# Fitting a minibinder to a Mut7-C RNAse domain-containing protein

A tyrosine, set in a helix between an aspartate and a phenylalanine, stood out on this target, a Mut7-C RNAse domain-containing protein from a Candidatus Rokubacteria bacterium.

Target sequence: MRRRAAVPKPPTPRLAPLSERIGVLLRRAQPFAYCDACLADYFVAPLSAAQRAARLVGATDGFSRKLRRCRTCHELTDVTWRVRPVSSFLSWGSRGA

Starting minibinder, 80 residues: GREVLEEAKRILRDYEEGKEVSINELRMARIAALYAMGNDDEEKIRNIMMIPSPQKAAKKLEPYIIVLELYIEDEEAANQ

Computed backbone of the complex, before any changes:
């Protein structure tokens, strides 16, 4: 209480692995797809690290990775995104009665 | 942090609702998010100021709101 951390800060908690952080971003941003370069920019990570992490995420159930346009930069390149369940699409014709 | 997050959310929501939001408001929201996460890279700031349209600025701001949210959540969890 009476002492401020004037010089050294306590150790910063480790951030979650990049692949886990990408997974959370894609879940919250679904259905948007992002390329590795944009993901690297968002998480301030080397491109090679973002690429490896995004490939891991894209191989995970509920995600997809294909050659498509990036939501942010519009480049036709490998992008990764969270796949919505098909059942939410099937409710198009439902009546609200 | 949370003040910056809520301002960025408001700016993007206003833009999406068709209200008049300048390109610089969108750019500055993203720059403020970078600063809130401890990033002051001059090249990144310059690239943000080079974004040529409000449409592109809004699309680029979208994921930064989520990333800033994640950053704040990690900080809050660490401070329990």
């Amino acid at each position: 209480m009476r002492r401020r951390a004037a010089v050294p800060k306590p150790p910063t908690p480790r951030l979650a692995p990049l692949s886990e952080r990408i997974g959370v971003l894609l879940r919250r941003a679904q259905p948007f797809a992002y390329c590795d370069a944009c993901l690297a920019d968002y998480f301030v990570a080397p491109l090679s690290a973002a690429q490896r992490a995004a490939r891991l995420v894209g191989a995970t159930d509920g995600f997809s990775r294909k050659l498509r346009r990036c939501r942010t930069c519009h480049e036709l390149t490998d992008v990764t995104w969270r796949v919505r369940p098909v059942s939410s699409f099937l409710s198009w014709g439902s009546r609200g009665a | 942090g949370r003040e910056v997050l809520e301002e960025a959310k408001r700016i993007l929501r206003d833009y999406e609702e068709g209200k008049e939001v300048s390109i610089n408001e969108l750019r500055m929201a993203r720059i403020a998010a970078l600063y809130a996460m401890g990033n002051d890279d001059e090249e990144k700031i310059r690239n943000i100021m080079m974004i040529p349209s409000p449409q592109k600025a809004a699309k680029k701001l979208e994921p930064y709101i989520i990333v800033l949210e994640l950053y704040i959540e990690d900080e809050e969890a660490a401070n329990q």

All structures and outcomes here came from a structure prediction model, and none was tested experimentally. Each round made substitutions in the template, the best design up to that point, and was judged against it. The starting binder could not be placed reliably on the target.

## Polar side chains of the binder

Round 1 combined p.Asn39Arg + p.Asp74Glu, in a binder loop and helix 4 respectively, and scored below the template. It added a positive charge and lengthened an acid, but neither design had dependable contacts to explain the result.

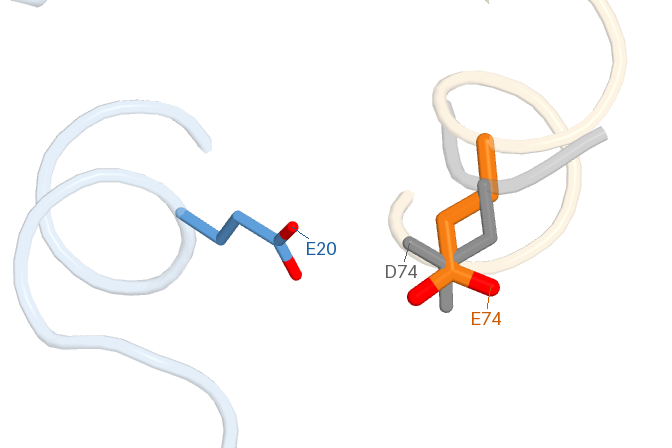
Binder p.Asp74Glu near target Glu20, with the old binder laid onto the new pose, the old side chain gray, the new one orange and target residues blue. Here and below, any dashes link polar atoms that lie close in one sampled model; the text goes by what most predictions agree on, which may be fewer bonds.

In round 2, p.Asn39Arg alone had a negative predicted effect. Exchanging the loop's small amide for a long cation left the binding position unresolved.

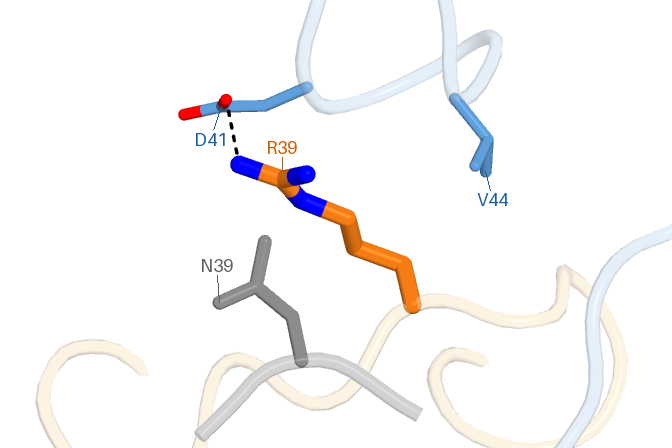
Binder p.Asn39Arg with target Asp41 and Val44.

With p.Glu69Asn in round 3, predicted affinity fell. Helix 4 lost a negative charge, though without a settled complex no partner could be assigned to it.

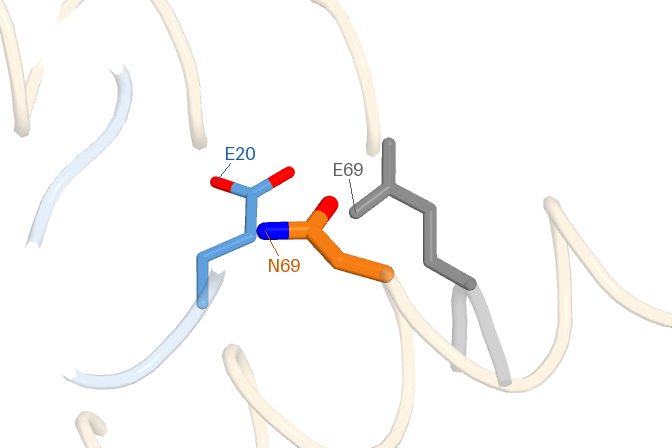
Binder p.Glu69Asn near target Glu20, with the old binder laid onto the new pose.

Round 4 tried p.Lys44Glu, which scored below the template. This charge reversal in helix 3 left the placement uncertain, and the cause with it.

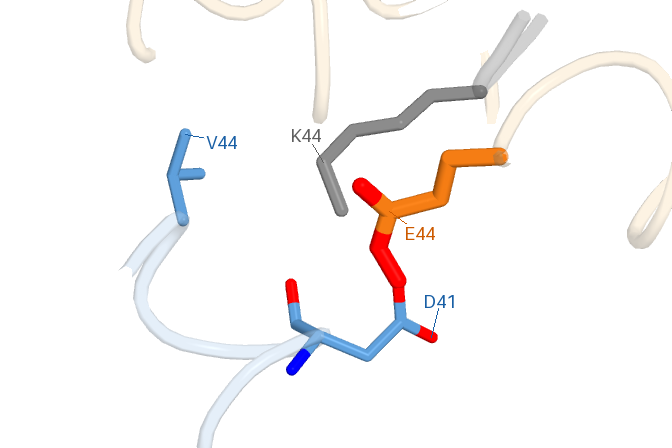
Binder p.Lys44Glu with target Asp41 and Val44.

For p.Glu62Gln + p.Asp74Asn in round 5, the predicted effect was negative. Both helix 4 acids became neutral amides of similar size, and still no clear interface emerged. The starting design remained the template.

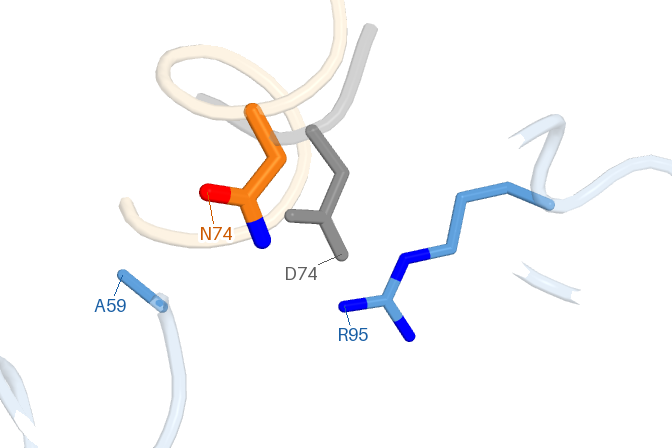
Binder p.Asp74Asn near target Ala59 and Arg95, with the old binder laid onto the new pose.

Round 6 introduced p.Arg30Ile + p.Lys59Arg, and the modelled interface improved. The binder now took a defined position, in which its Arg59, on helix 4, lay against target His74 and hydrogen-bonded to it, despite the like charge of target Arg71 nearby. Arginine's flat, donor-rich tip may have suited the histidine. Binder Ile30, on helix 2, made no consistent contact, but an indirect contribution could not be excluded. Both substitutions were carried forward.

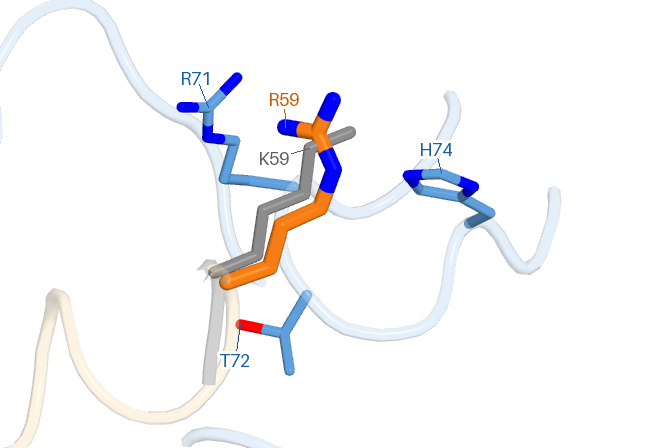
Binder p.Lys59Arg with target Arg71, Thr72 and His74.

## Helix 4 opposite target Arg28 and Arg71

In round 7, p.Glu69Tyr made predicted affinity fall sharply. Binder Glu69 had formed a salt bridge with target Arg28, and with tyrosine the complex was no longer well defined. A neutral ring probably could not replace that charge pairing.

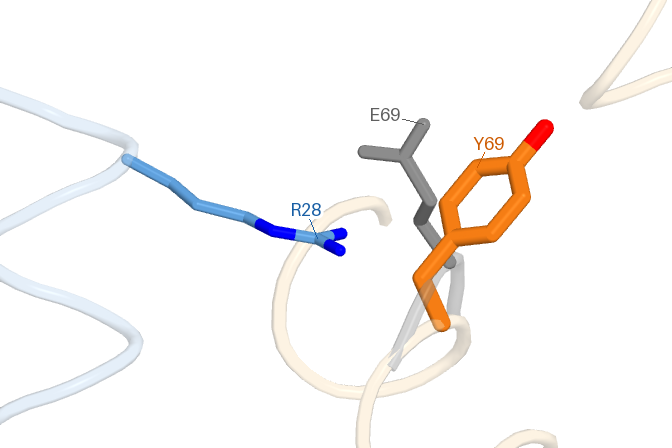
Binder p.Glu69Tyr with target Arg28.

Round 8, p.Glu69Trp + p.Leu70Ala, scored far below the template. It removed the same acid and shortened binder Leu70, which had rested against target Val24 and Arg28. Either change could have caused the loss of a reliable placement.

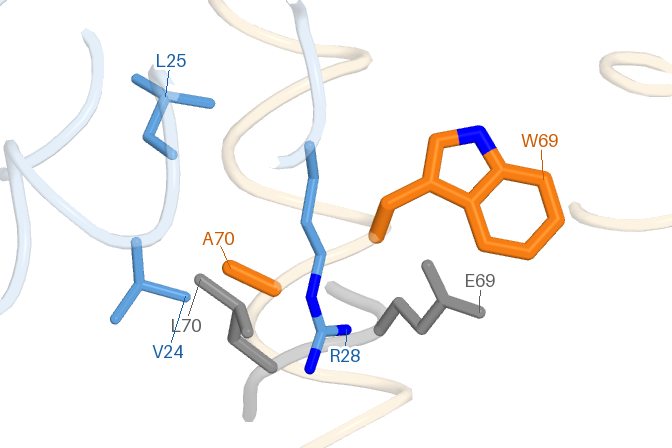
Binder p.Glu69Trp + p.Leu70Ala, laid onto the earlier design's pose, with target Val24, Leu25 and Arg28.

With p.Glu62Phe + p.Glu69Tyr in round 9, the modelled interface deteriorated severely. Aromatic rings replaced the glutamates that had paired with target Arg71 and Arg28, and the docking became uncertain. Since the tyrosine alone had been very damaging, the cost of changing binder Glu62 remained unknown.

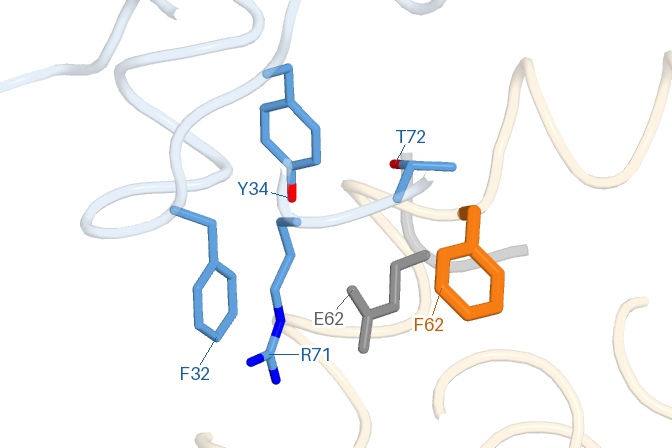
Binder p.Glu62Phe with target Phe32, Tyr34, Arg71 and Thr72.

Round 10 paired p.Arg59Asp + p.Val67Met, with a strongly negative predicted effect. An acid near target Arg71 might have seemed attractive, but short aspartate perhaps could not reproduce arginine's contact with target His74. Methionine also lengthened a side chain that had nestled against target Leu25 and Phe43. No trustworthy arrangement remained to separate these explanations.

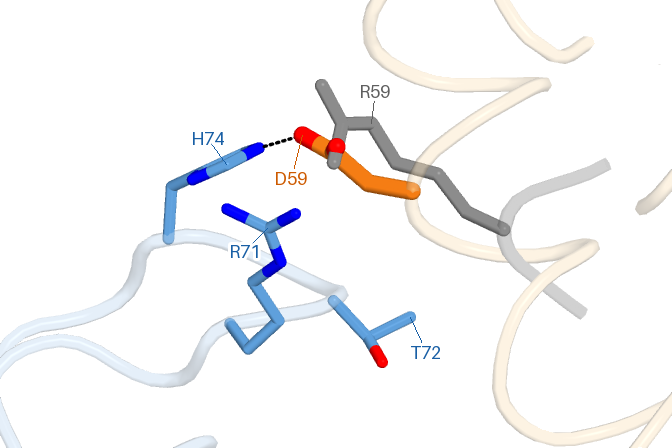
Binder p.Arg59Asp with target Arg71, Thr72 and His74.

## Around target Arg21 and Val44

Round 11 made p.Asp74Glu alone, and predicted affinity rose greatly. Binder Asp74 had touched target Pro13, whereas glutamate lay against target Leu15 and formed a salt bridge with target Arg21. Binder Leu70 also gained contact with that arginine. The extra methylene probably gave the carboxylate the reach it needed. The substitution joined the template, although in round 1 it had been part of a losing pair on a different background.

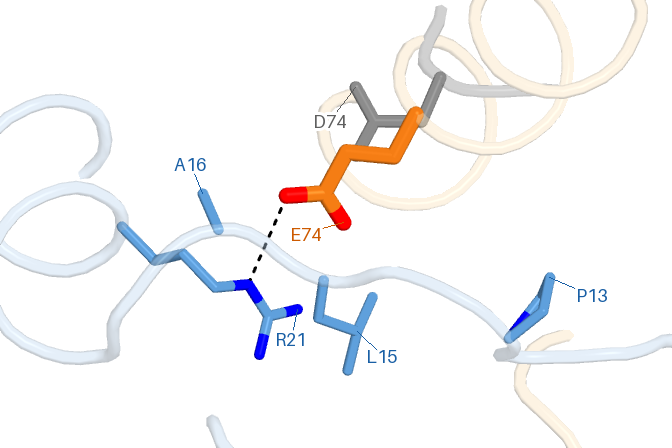
Binder p.Asp74Glu with target Pro13, Leu15, Ala16 and Arg21.

In round 12, p.Asn39Arg + p.Tyr71Glu scored below the template. Binder Arg39 kept the loop's contact with target Val44 and added a hydrogen bond to the backbone of target Tyr42, but brought its positive charge near target Arg21. On helix 4, position 71 traded packing against target Thr12 for a salt bridge with that arginine. Meanwhile, binder Tyr64 lost its hydrogen bond to the backbone of target Asp41, and binder Leu70 left target Arg21. The new polar contacts apparently did not repay these costs.

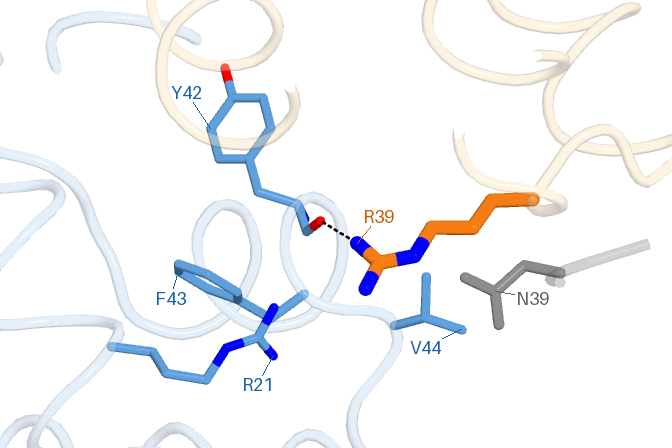
Binder p.Asn39Arg with target Arg21, Tyr42, Phe43 and Val44.

Round 13 brought p.Met37Phe + p.Val67Arg, and the modelled interface deteriorated markedly. Binder Met37, in helix 2, had made no lasting contact, while binder Val67 had sat against target Tyr42 and Phe43. Forcing a long, charged side chain into that patch plausibly unsettled the complex, though the phenylalanine could have contributed.

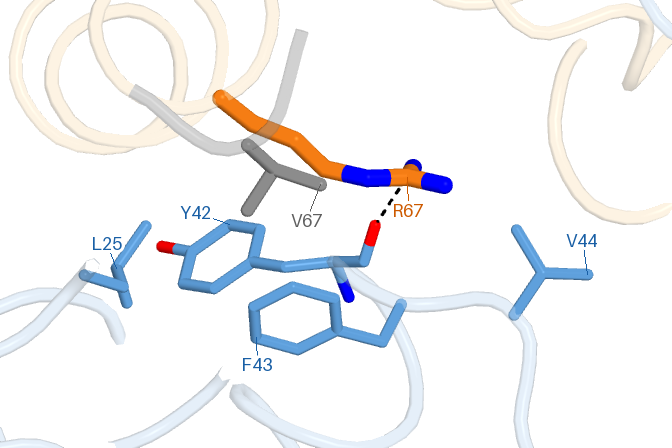
Binder p.Val67Arg with target Leu25, Tyr42, Phe43 and Val44.

When round 14 applied p.Asn39Arg alone to this template, predicted affinity fell. Arginine touched target Val44 as asparagine had, while binder Tyr64 again lost its bond to the backbone of target Asp41. The larger side chain seemed to offer no net gain, in keeping with every earlier variant that carried it.

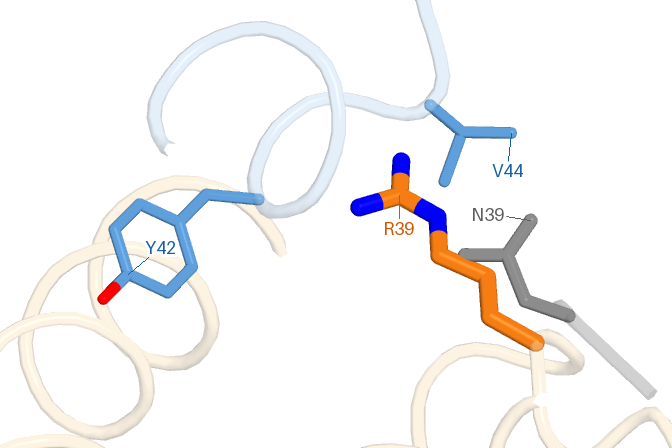
Binder p.Asn39Arg with target Tyr42 and Val44.

## The hydrophobic patch at target Leu25, Tyr42 and Phe43

Round 15 combined p.Val67Leu + p.Leu70Ile, and the predicted effect was positive. The binder shifted: its Leu67 met target Leu25 and Phe43, where valine had met Tyr42 and Phe43, and its Ile70 kept target Val24 but left Arg21. Binder Lys60 gained packing against target Tyr42. Binder Asn39 parted from target Val44, and binder Tyr64 lost its hydrogen bonding to target Asp41, which therefore seemed dispensable in this arrangement. Helix 4 may have found a closer aliphatic fit, although neither substitution was tested alone. Both entered the template.

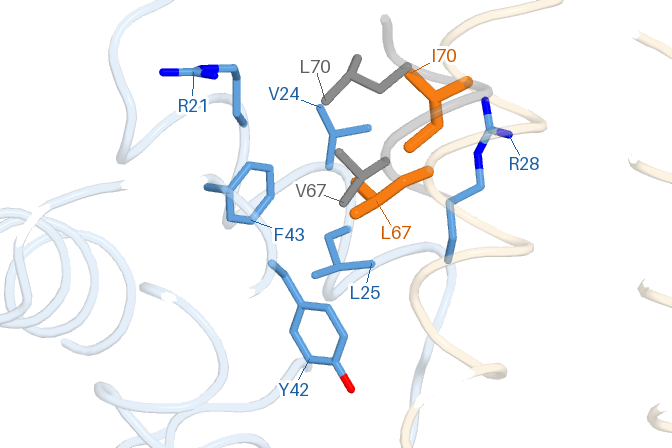
Binder p.Val67Leu + p.Leu70Ile with target Arg21, Val24, Leu25, Arg28, Tyr42 and Phe43.

With p.Arg59Gln + p.Ile66Tyr in round 16, predicted affinity fell steeply. Binder Arg59 had by then been lying along target Arg71 and Thr72, and binder Ile66 against target Leu25, Arg28 and Ala29. The variant had no dependable binding position. Tyrosine may have been too bulky against the target helix, or glutamine too short to replace arginine.

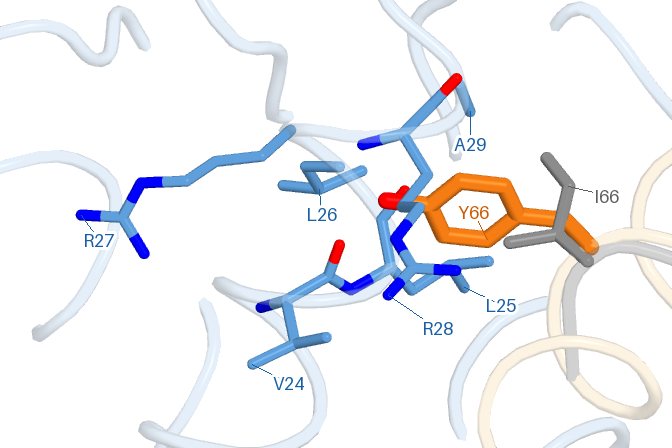
Binder p.Ile66Tyr, laid onto the earlier design's pose, with target residues Val24 through Ala29.

Round 17 tested p.Tyr64Phe + p.Leu67Phe, which scored far below the template. Binder Tyr64 had leaned on target Tyr42, and binder Leu67 on target Leu25 and Phe43. A rigid ring at position 67 may have crowded the patch, but the complex became too uncertain to distinguish this from an effect of the missing hydroxyl.

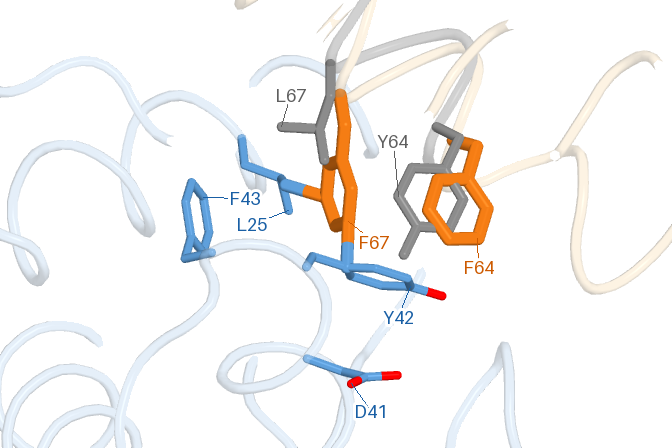
Binder p.Tyr64Phe + p.Leu67Phe with target Leu25, Asp41, Tyr42 and Phe43.

## The whole interface

The best design came from round 15 and carried p.Arg30Ile + p.Lys59Arg + p.Val67Leu + p.Leu70Ile + p.Asp74Glu. It scored far above the start, with a confidently predicted interface.

Final sequence: GREVLEEAKRILRDYEEGKEVSINELRMAIIAALYAMGNDDEEKIRNIMMIPSPQKAARKLEPYIILLEIYIEEEEAANQ

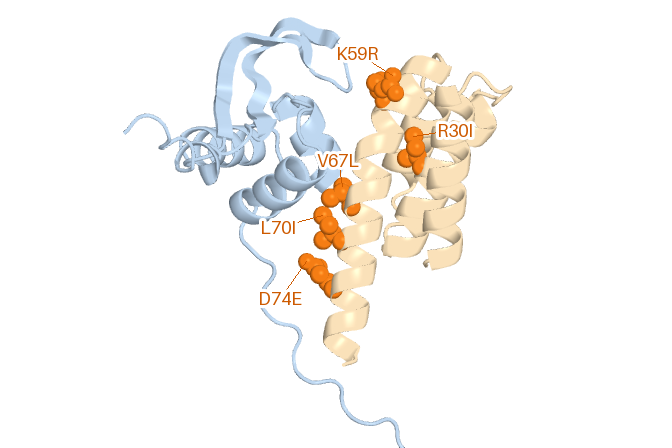
The final complex, with the target pale blue, the binder pale orange and side chains that differ from the start as orange spheres.

The predictions favored a binder that presented helix 4 with an aliphatic center: Ile66, Leu67 and Ile70 covered target Val24, Leu25, Ala29 and Phe43. Beside them, binder Pro63 met target Tyr34 and joined binder Lys60 and Tyr64 around target Tyr42.

Around that center they favored mostly complementary charges. Binder Lys44 and Lys60 paired with target Asp41, binder Glu62 with target Arg71, and binder Glu73 with target Arg28, the earlier partner of binder Glu69. Binder Arg59 was the exception, lying against target Arg71 despite their shared charge. Glutamate at binder position 74 gave the only gain traced to a single substitution, although its bridge to target Arg21 was not among the final contacts.

The predictions disfavored arginine at binder position 39 and an aromatic ring in place of binder Glu69. On the weaker evidence of paired substitutions, they also argued against replacing binder Arg59, shrinking position 70 to alanine, putting rings at 62, 66 or 67, or placing methionine or arginine at 67. What they preferred was medium-sized, branched hydrophobic side chains at the center, flanked by glutamates facing the target's arginines.